A minibinder for an Arenibacter response regulator receiver domain

The starting design is a helical minibinder of 89 residues that lays its first and fourth helices against the target, a response regulator receiver domain-containing protein from Arenibacter.

Target sequence: MNHKNVLVVENSILDAILIKEAFNHKGIPCNVHLAQSGKEAMDFFKEQGLTLFSNSLDLVLINEELTQVGEVDLIASIKEKAATMVPIIVLTDTKDQSQQSQAPGANSYLAKPLEVTDFVNMINKVKNYWLEVVC

Starting design: MSEEEKELLAKIFARYFGEESADIFDVVLDLADEFPDIDDEDIYKEKVKKAFREKYPDASEDEKEIWDEIIDELVERFVREREREEEEQ

This is the structural model for those sequences.
Amino acid sequence: MNHKNVLVVENSILDAILIKEAFNHKGIPCNVHLAQSGKEAMDFFKEQGLTLFSNSLDLVLINEELTQVGEVDLIASIKEKAATMVPIIVLTDTKDQSQQSQAPGANSYLAKPLEVTDFVNMINKVKNYWLEVVC
Amino acid sequence: MSEEEKELLAKIFARYFGEESADIFDVVLDLADEFPDIDDEDIYKEKVKKAFREKYPDASEDEKEIWDEIIDELVERFVREREREEEEQ
Repeated sequence: MNHKNVLVVENSILDAILIKEAFNHKGIPCNVHLAQSGKEAMDFFKEQGLTLFSNSLDLVLINEELTQVGEVDLIASIKEKAATMVPIIVLTDTKDQSQQSQAPGANSYLAKPLEVTDFVNMINKVKNYWLEVVC
Repeated sequence: MSEEEKELLAKIFARYFGEESADIFDVVLDLADEFPDIDDEDIYKEKVKKAFREKYPDASEDEKEIWDEIIDELVERFVREREREEEEQ
């Protein structure tokens, strides 16, 4: 069975490694690509990702703060370039001082738990549902 | 934070950032116990960075930069956790 390809767009080094650890643990083997900014995610698609990810991108997790790259909507760009309907999950920061905003086009919007174990458990549930159940 | 969560973080830090980084979390907690009245997040970050660099003086500049970034985020998380617990009491 081929690895599932997962794109994670997240600027927090702690959150990024927790997400990567959750995907590297048990279950379906995953190739996790980390982008620490929306620009970095766009650049990845420009270089190599369009040919690889357009045929096999299976899941995207994006920090809500990174969904706008200048005037470009990253979610819309990903959906336009992906060869298949890829599920896109937006992660919101529970430390946010304002109301959560909804980035259009995402399949789900999840608040990041403060507790490390809860966060890892949430990511494991995302992995199982979108890569195993919905597939 | 539970002991299980501390052990998980230490294991993850060691895996992704080197064995020395596992001690960062301990340094944060030890300083919190020693200086419970520190109100300034930036001062707290500086104290943790200084303590950790004194513990590992031979680290490369790349390692120090990574540790500083982790320390910044850990202290921010720790301060927010402490504020939340105070509000819940």

On binder helix 1, L9, I12, F13 and F17 cover a hydrophobic patch formed by target I13, L14, I17 and V116. Beside it, binder R15 makes a salt bridge with target E21, and binder Y16 hydrogen bonds to target E21 and N24. On helix 4, binder E73 hydrogen bonds to target S12 and the backbone of I13 and L14, where a target helix begins, while binder R77 pairs with target D15.

Every structure and outcome here comes from a computed prediction of the interface, and none has been confirmed by experiment. Each new design is made from the best one so far, the incumbent, and compared with it.

1. What happens when Y16Q on binder helix 1 is combined with E73N on helix 4? The design ranks worse, and the start remains the incumbent. Before the swaps, the tyrosine bonds to target E21 and N24, and the glutamate to target S12 and the neighboring backbone. Afterward the binder cannot be placed reliably, so there are no new contacts to inspect. With both side chains changed together, this design cannot tell us which is responsible.

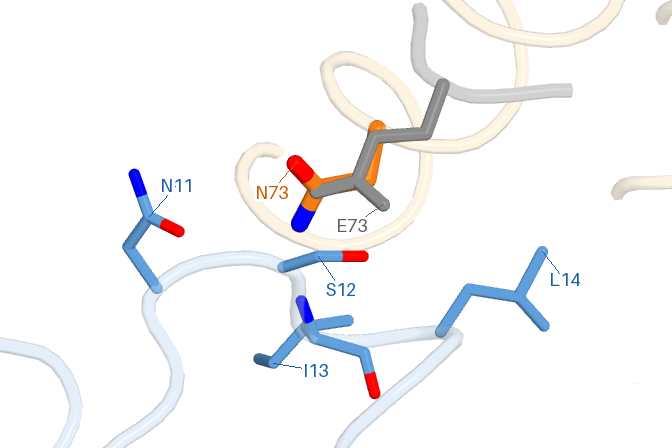
The E73N swap beside target N11, S12, I13 and L14, with the old side chain in gray, the new one in orange and target residues in blue. These views use one predicted model apiece and draw its polar contacts as dashes; some don't hold up in repeat predictions, and the text doesn't count them.

2. How does the binder fare with F17L on helix 1 and E69Q on helix 4? It ranks better, and both swaps are carried forward. The phenylalanine touches target I13 and I17, whereas the smaller leucine reaches only I17. The glutamine stays against target I13 but drops the glutamate's charge. Elsewhere, binder E5, L8 and I70 gain contact with target E115, V116 and L14, respectively. The helices may be settling more snugly, though neither swap can be credited alone.

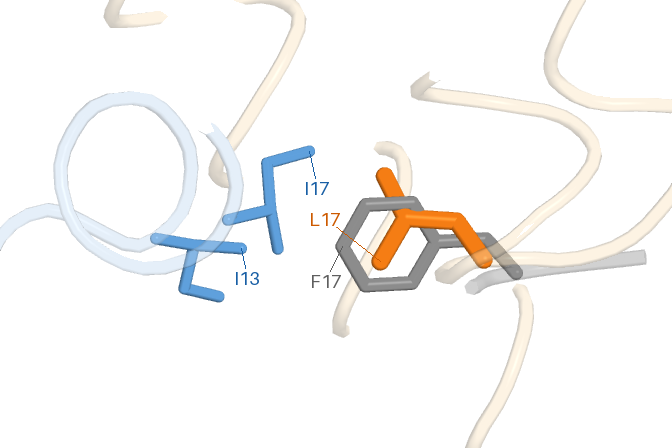
The F17L swap with target I13 and I17.

3. What does E73H do on binder helix 4? This design ranks far worse, so the incumbent stays. The glutamate hydrogen bonds to target S12 and the backbone of I13 and L14, while with histidine no dependable arrangement of the complex emerges. The first turn of a helix exposes backbone NH groups and tends to welcome negative charge, so a bulky, mostly neutral ring is probably a poor substitute for a carboxylate.

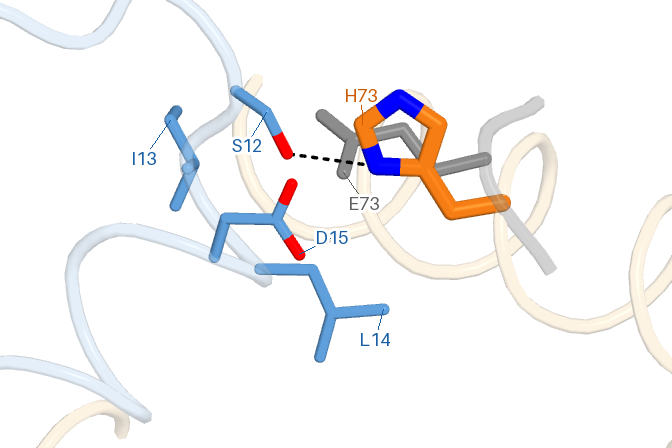
The E73H swap near target S12, I13, L14 and D15.

4. And if the swap at that position is E73D? The ranking is about level, and the incumbent keeps E73. Aspartate, one carbon shorter, retains the hydrogen bond to target S12 and touches L14, but gives up the bonds to the backbone of I13 and L14. Binder R77 gains a bond to the backbone of target P113, and binder R80 meets target L114. The charge and the S12 bond may matter more than the exact reach.

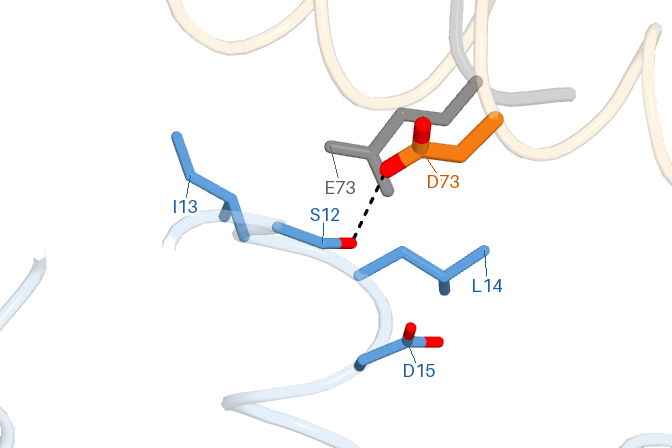
The E73D swap near target S12, I13, L14 and D15.

5. One turn back along binder helix 4, what comes of Q69R? It ranks about the same and is not kept. Arginine rests against target I13 as glutamine does and adds a hydrogen bond to target Q36, while binder I70 loses touch with target L14. The gain and loss may offset each other, and an extra hydrogen bond need not help when water can satisfy the same groups.

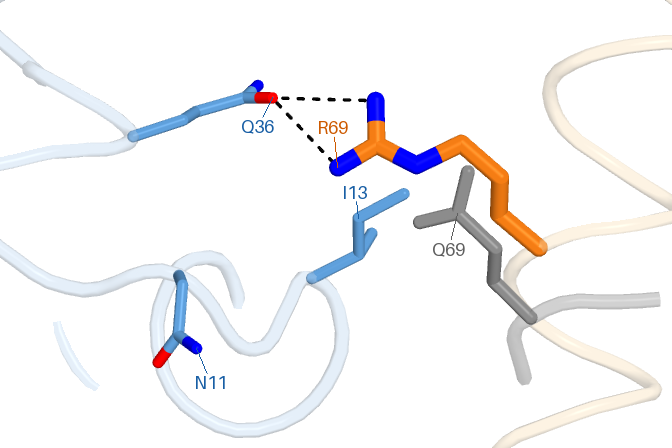
The Q69R swap with target N11, I13 and Q36.

6. Where does E73V leave the binder? Far worse in the ranking, and the incumbent stands. The prediction no longer settles on a trustworthy placement. Valine's short, branched hydrocarbon side chain cannot reproduce the glutamate's hydrogen bonds to target S12 and the adjoining backbone. Although target I13 and L14 are hydrophobic, this spot seems to call for a polar partner.

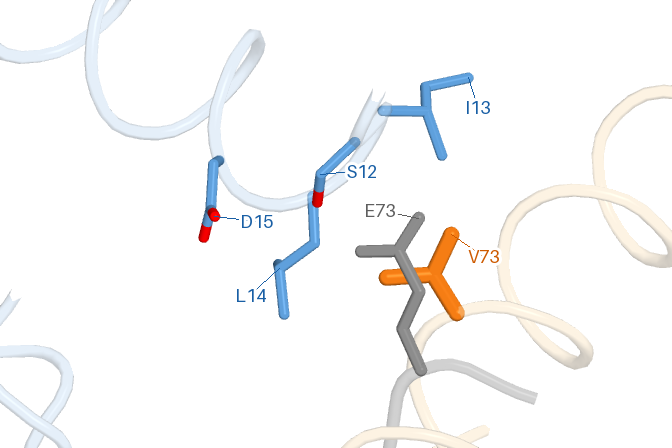
The E73V swap beside target S12, I13, L14 and D15.

7. What about K50A on binder helix 3 together with I66L on helix 4? The ranking hardly moves, and neither swap is retained. Position 50 has no lasting contact with the target as lysine or alanine, and position 66 only grazes target I13 with either side chain. Binder L17 picks up target I13 as binder I70 lets go of target L14. Changes this peripheral plausibly leave the interface much as it is.

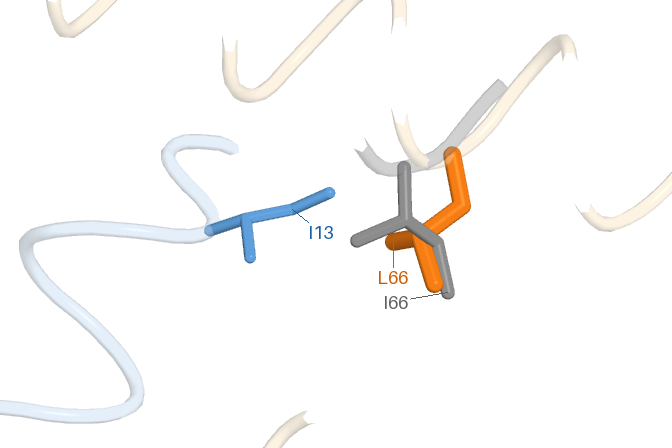
The I66L swap next to target I13.

8. Suppose binder helix 4 takes both E73N and R77E: what follows? The design ranks far worse and is set aside. In the incumbent, E73 bonds to target S12 and the backbone beside it, and R77 to the backbone of target L114. The variant's position on the target is too uncertain to assign contacts. Removing the charge at 73 could hurt, as could placing an acid near target D15, but the pair does not separate these explanations.

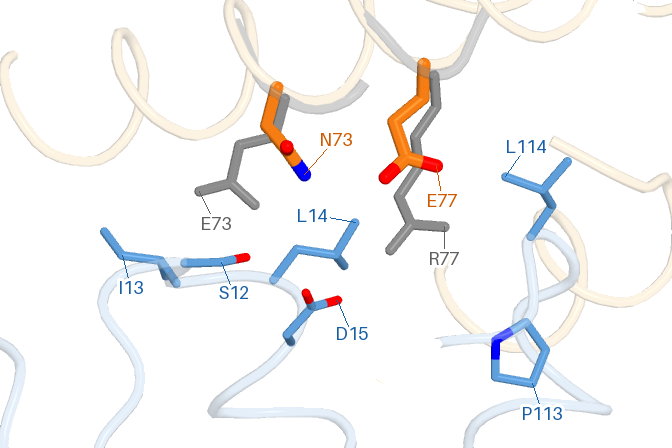
The E73N and R77E swaps, laid onto the earlier design's pose, with target S12, I13, L14, D15, P113 and L114.

9. What does Y16Q do by itself on binder helix 1? It ranks better and becomes the incumbent. Tyrosine lies against target I17, K20 and E21 and hydrogen bonds to E21. Glutamine keeps that bond and the I17 contact, and adds a bond to the I17 backbone. Across the interface, binder Q69 bonds to target Q36, and binder I70 and E73 reach target I17 and I13, respectively. In exchange, binder I12 and L17 leave target I17, and binder R77 loses its backbone bond. A slimmer polar residue may let the helices seat more comfortably. The result also points to E73N as the likely liability in the first design, although the background differs.

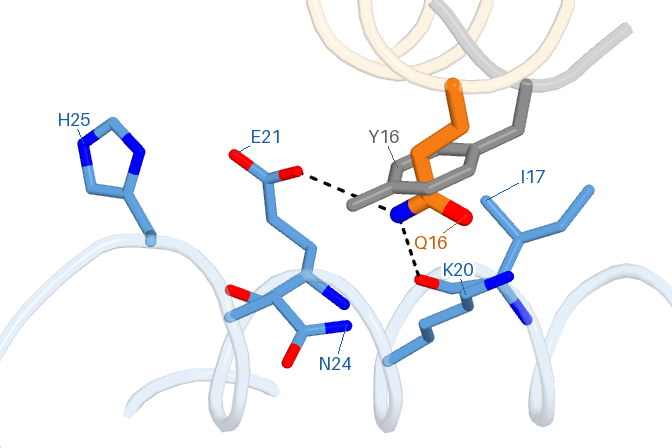
The Y16Q swap among target I17, K20, E21, N24 and H25.

10. Earlier on binder helix 1, how does L9W turn out? The design ranks better, and W9 is carried forward. Leucine touches only target V116, whereas tryptophan spans target L14, L18 and V116. Binder Q16 gains contact with target E21, and binder L17 with target I17. Binder E5 parts from target E115, and both E5 and Q16 lose their bonds to the target backbone. The broad indole ring seems to cover enough hydrophobic surface to outweigh those losses.

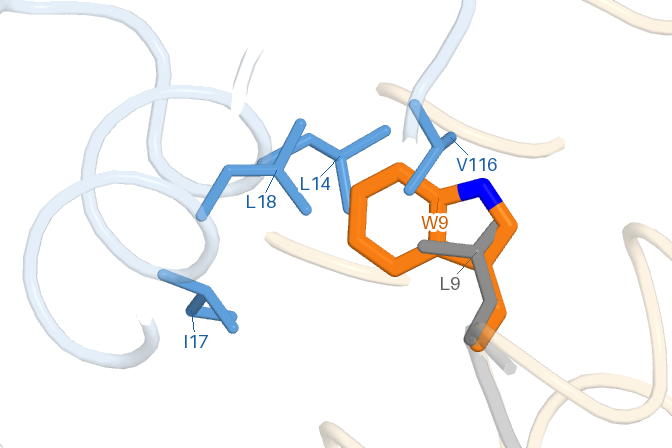
The L9W swap with target L14, I17, L18 and V116.

11. What is the effect of W9A at the same site? It ranks far worse, so tryptophan stays. Alanine's methyl group only brushes target V116 and cannot reach L14 or L18. Binder E5 regains target E115 and bonds to the backbone of target V116 and T117, yet this apparently cannot make up for the missing hydrophobic coverage.

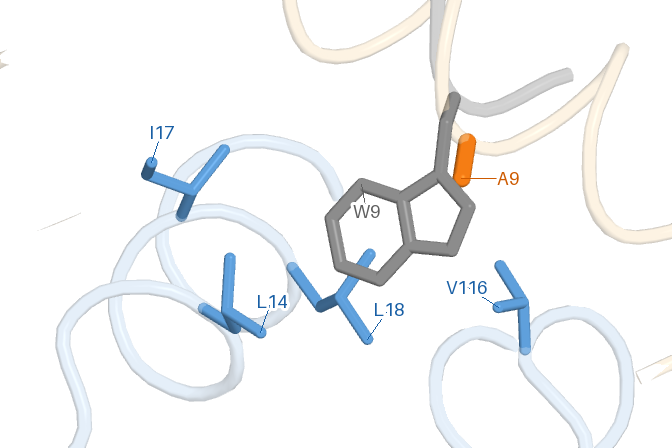
The W9A swap with target L14, I17, L18 and V116.

12. How do E63T and R77Y, both on binder helix 4, fare together? They rank better, giving a new incumbent. Position 63 has no persistent target contact before or after. Arginine at 77 touches target L14 and forms a salt bridge with D15, while tyrosine holds no regular contact. Binder I66 and I70 gain target I13 and L14, respectively. Meanwhile binder L17 loses target I17, binder L74 loses target L14, and binder E73 loses its bond to the L14 backbone. These contacts do not readily explain the improvement, and neither swap is tested alone.

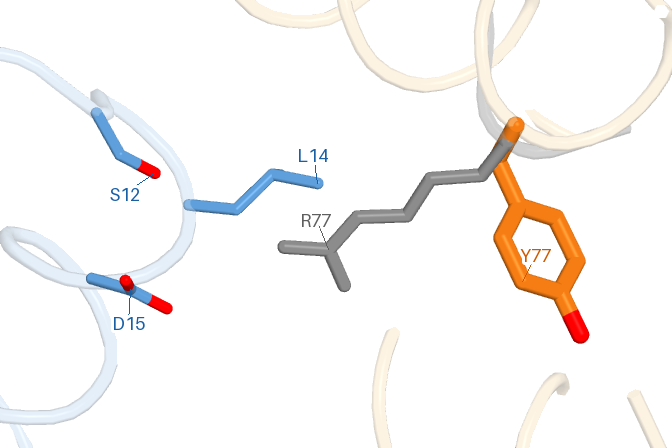
The R77Y swap near target S12, L14 and D15.

13. Back on binder helix 1, what does Q16H bring? The design ranks about level with the incumbent, which keeps Q16. Glutamine lies along target I17, K20 and E21 and bonds to E21 and N24. Histidine lies along target K20, E21 and N24 and bonds only to E21. Both are polar and smaller than tyrosine, which may be why they serve similarly.

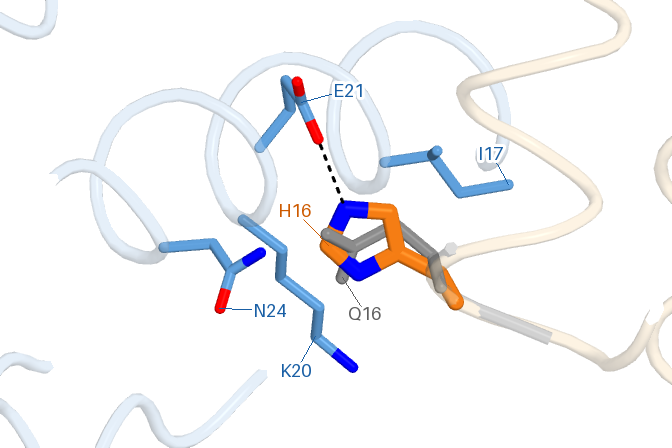
The Q16H swap among target I17, K20, E21 and N24.

14. Farther along binder helix 4, what results from R80K? The ranking is essentially unchanged, and R80 remains. Neither arginine nor lysine stays in touch with the target here, and the positive charge is preserved, so the interface presumably has little to respond to.

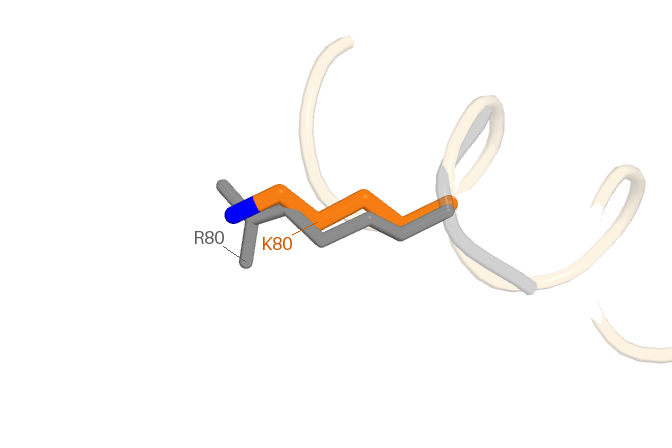
The R80K swap, with no target residue close enough to be drawn.

15. What happens when E73N is the binder's only swap? It ranks worse and is not adopted. Glutamate nestles against target S12, I13 and L14, bonding to S12 and the I13 backbone. Asparagine keeps only the L14 contact. It is nearly the size of aspartate, which holds its ground in an earlier background, so the loss of charge and of the S12 bond is a likelier cause than the shorter side chain.

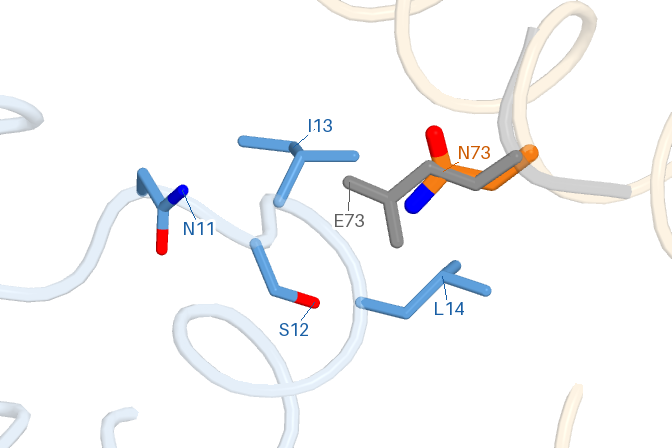
The E73N swap beside target N11, S12, I13 and L14.

16. How does the binder respond to W9L on helix 1? The design ranks worse, and the incumbent holds. Leucine keeps target V116 but surrenders L14 and L18, while binder E5 gains a bond to the V116 backbone. Tryptophan thus comes out ahead of leucine in both directions, and far ahead of alanine, which suggests that this site rewards hydrophobic reach.

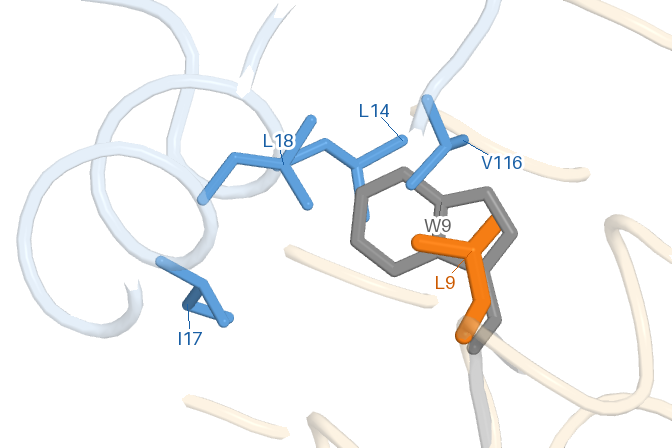
The W9L swap with target L14, I17, L18 and V116.

The best design overall is the twelfth, which carries L9W, Y16Q, F17L, E63T, E69Q and R77Y. It ranks far better than the start, and its interface is predicted with confidence.

Final design: MSEEEKELWAKIFARQLGEESADIFDVVLDLADEFPDIDDEDIYKEKVKKAFREKYPDASEDTKEIWDQIIDELVEYFVREREREEEEQ

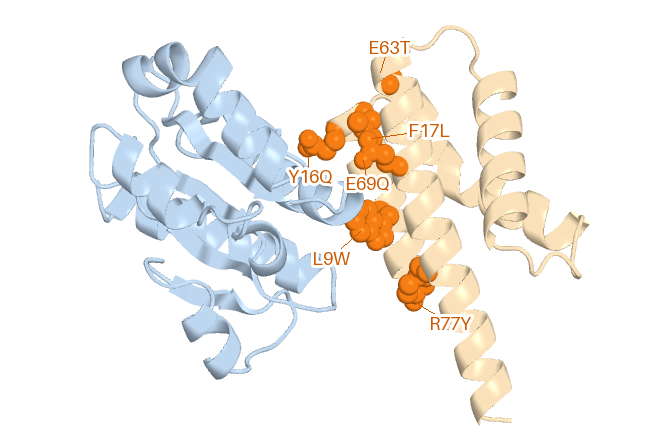
The whole final complex, with the target in pale blue, the binder in pale orange and the side chains that differ from the start as orange spheres.

What, then, does this target want from a binder? The predictions favor broad coverage of its hydrophobic patch. Binder position 9 does best with a large aromatic side chain, tryptophan, spanning target L14, L18 and V116. Binder L8, F13, I66 and I70 complete the modelled cover over target V116, L14, I17 and I13.

At one edge of that patch, the predictions favor glutamate or aspartate at binder position 73, bonded to target S12 where the target helix begins. At the other, they favor a moderately sized polar residue at binder position 16, glutamine or histidine, bonded to target E21 beside the salt bridge from binder R15. Binder position 69 accepts glutamine or arginine against target I13 and Q36. The swaps tried at binder positions 50, 66 and 80 make little difference, while F17L with E69Q, and E63T with R77Y, are supported only as pairs. For predicted binding, the clearest things to avoid are shrinking the side chain at binder position 9 and giving up the acid at position 73.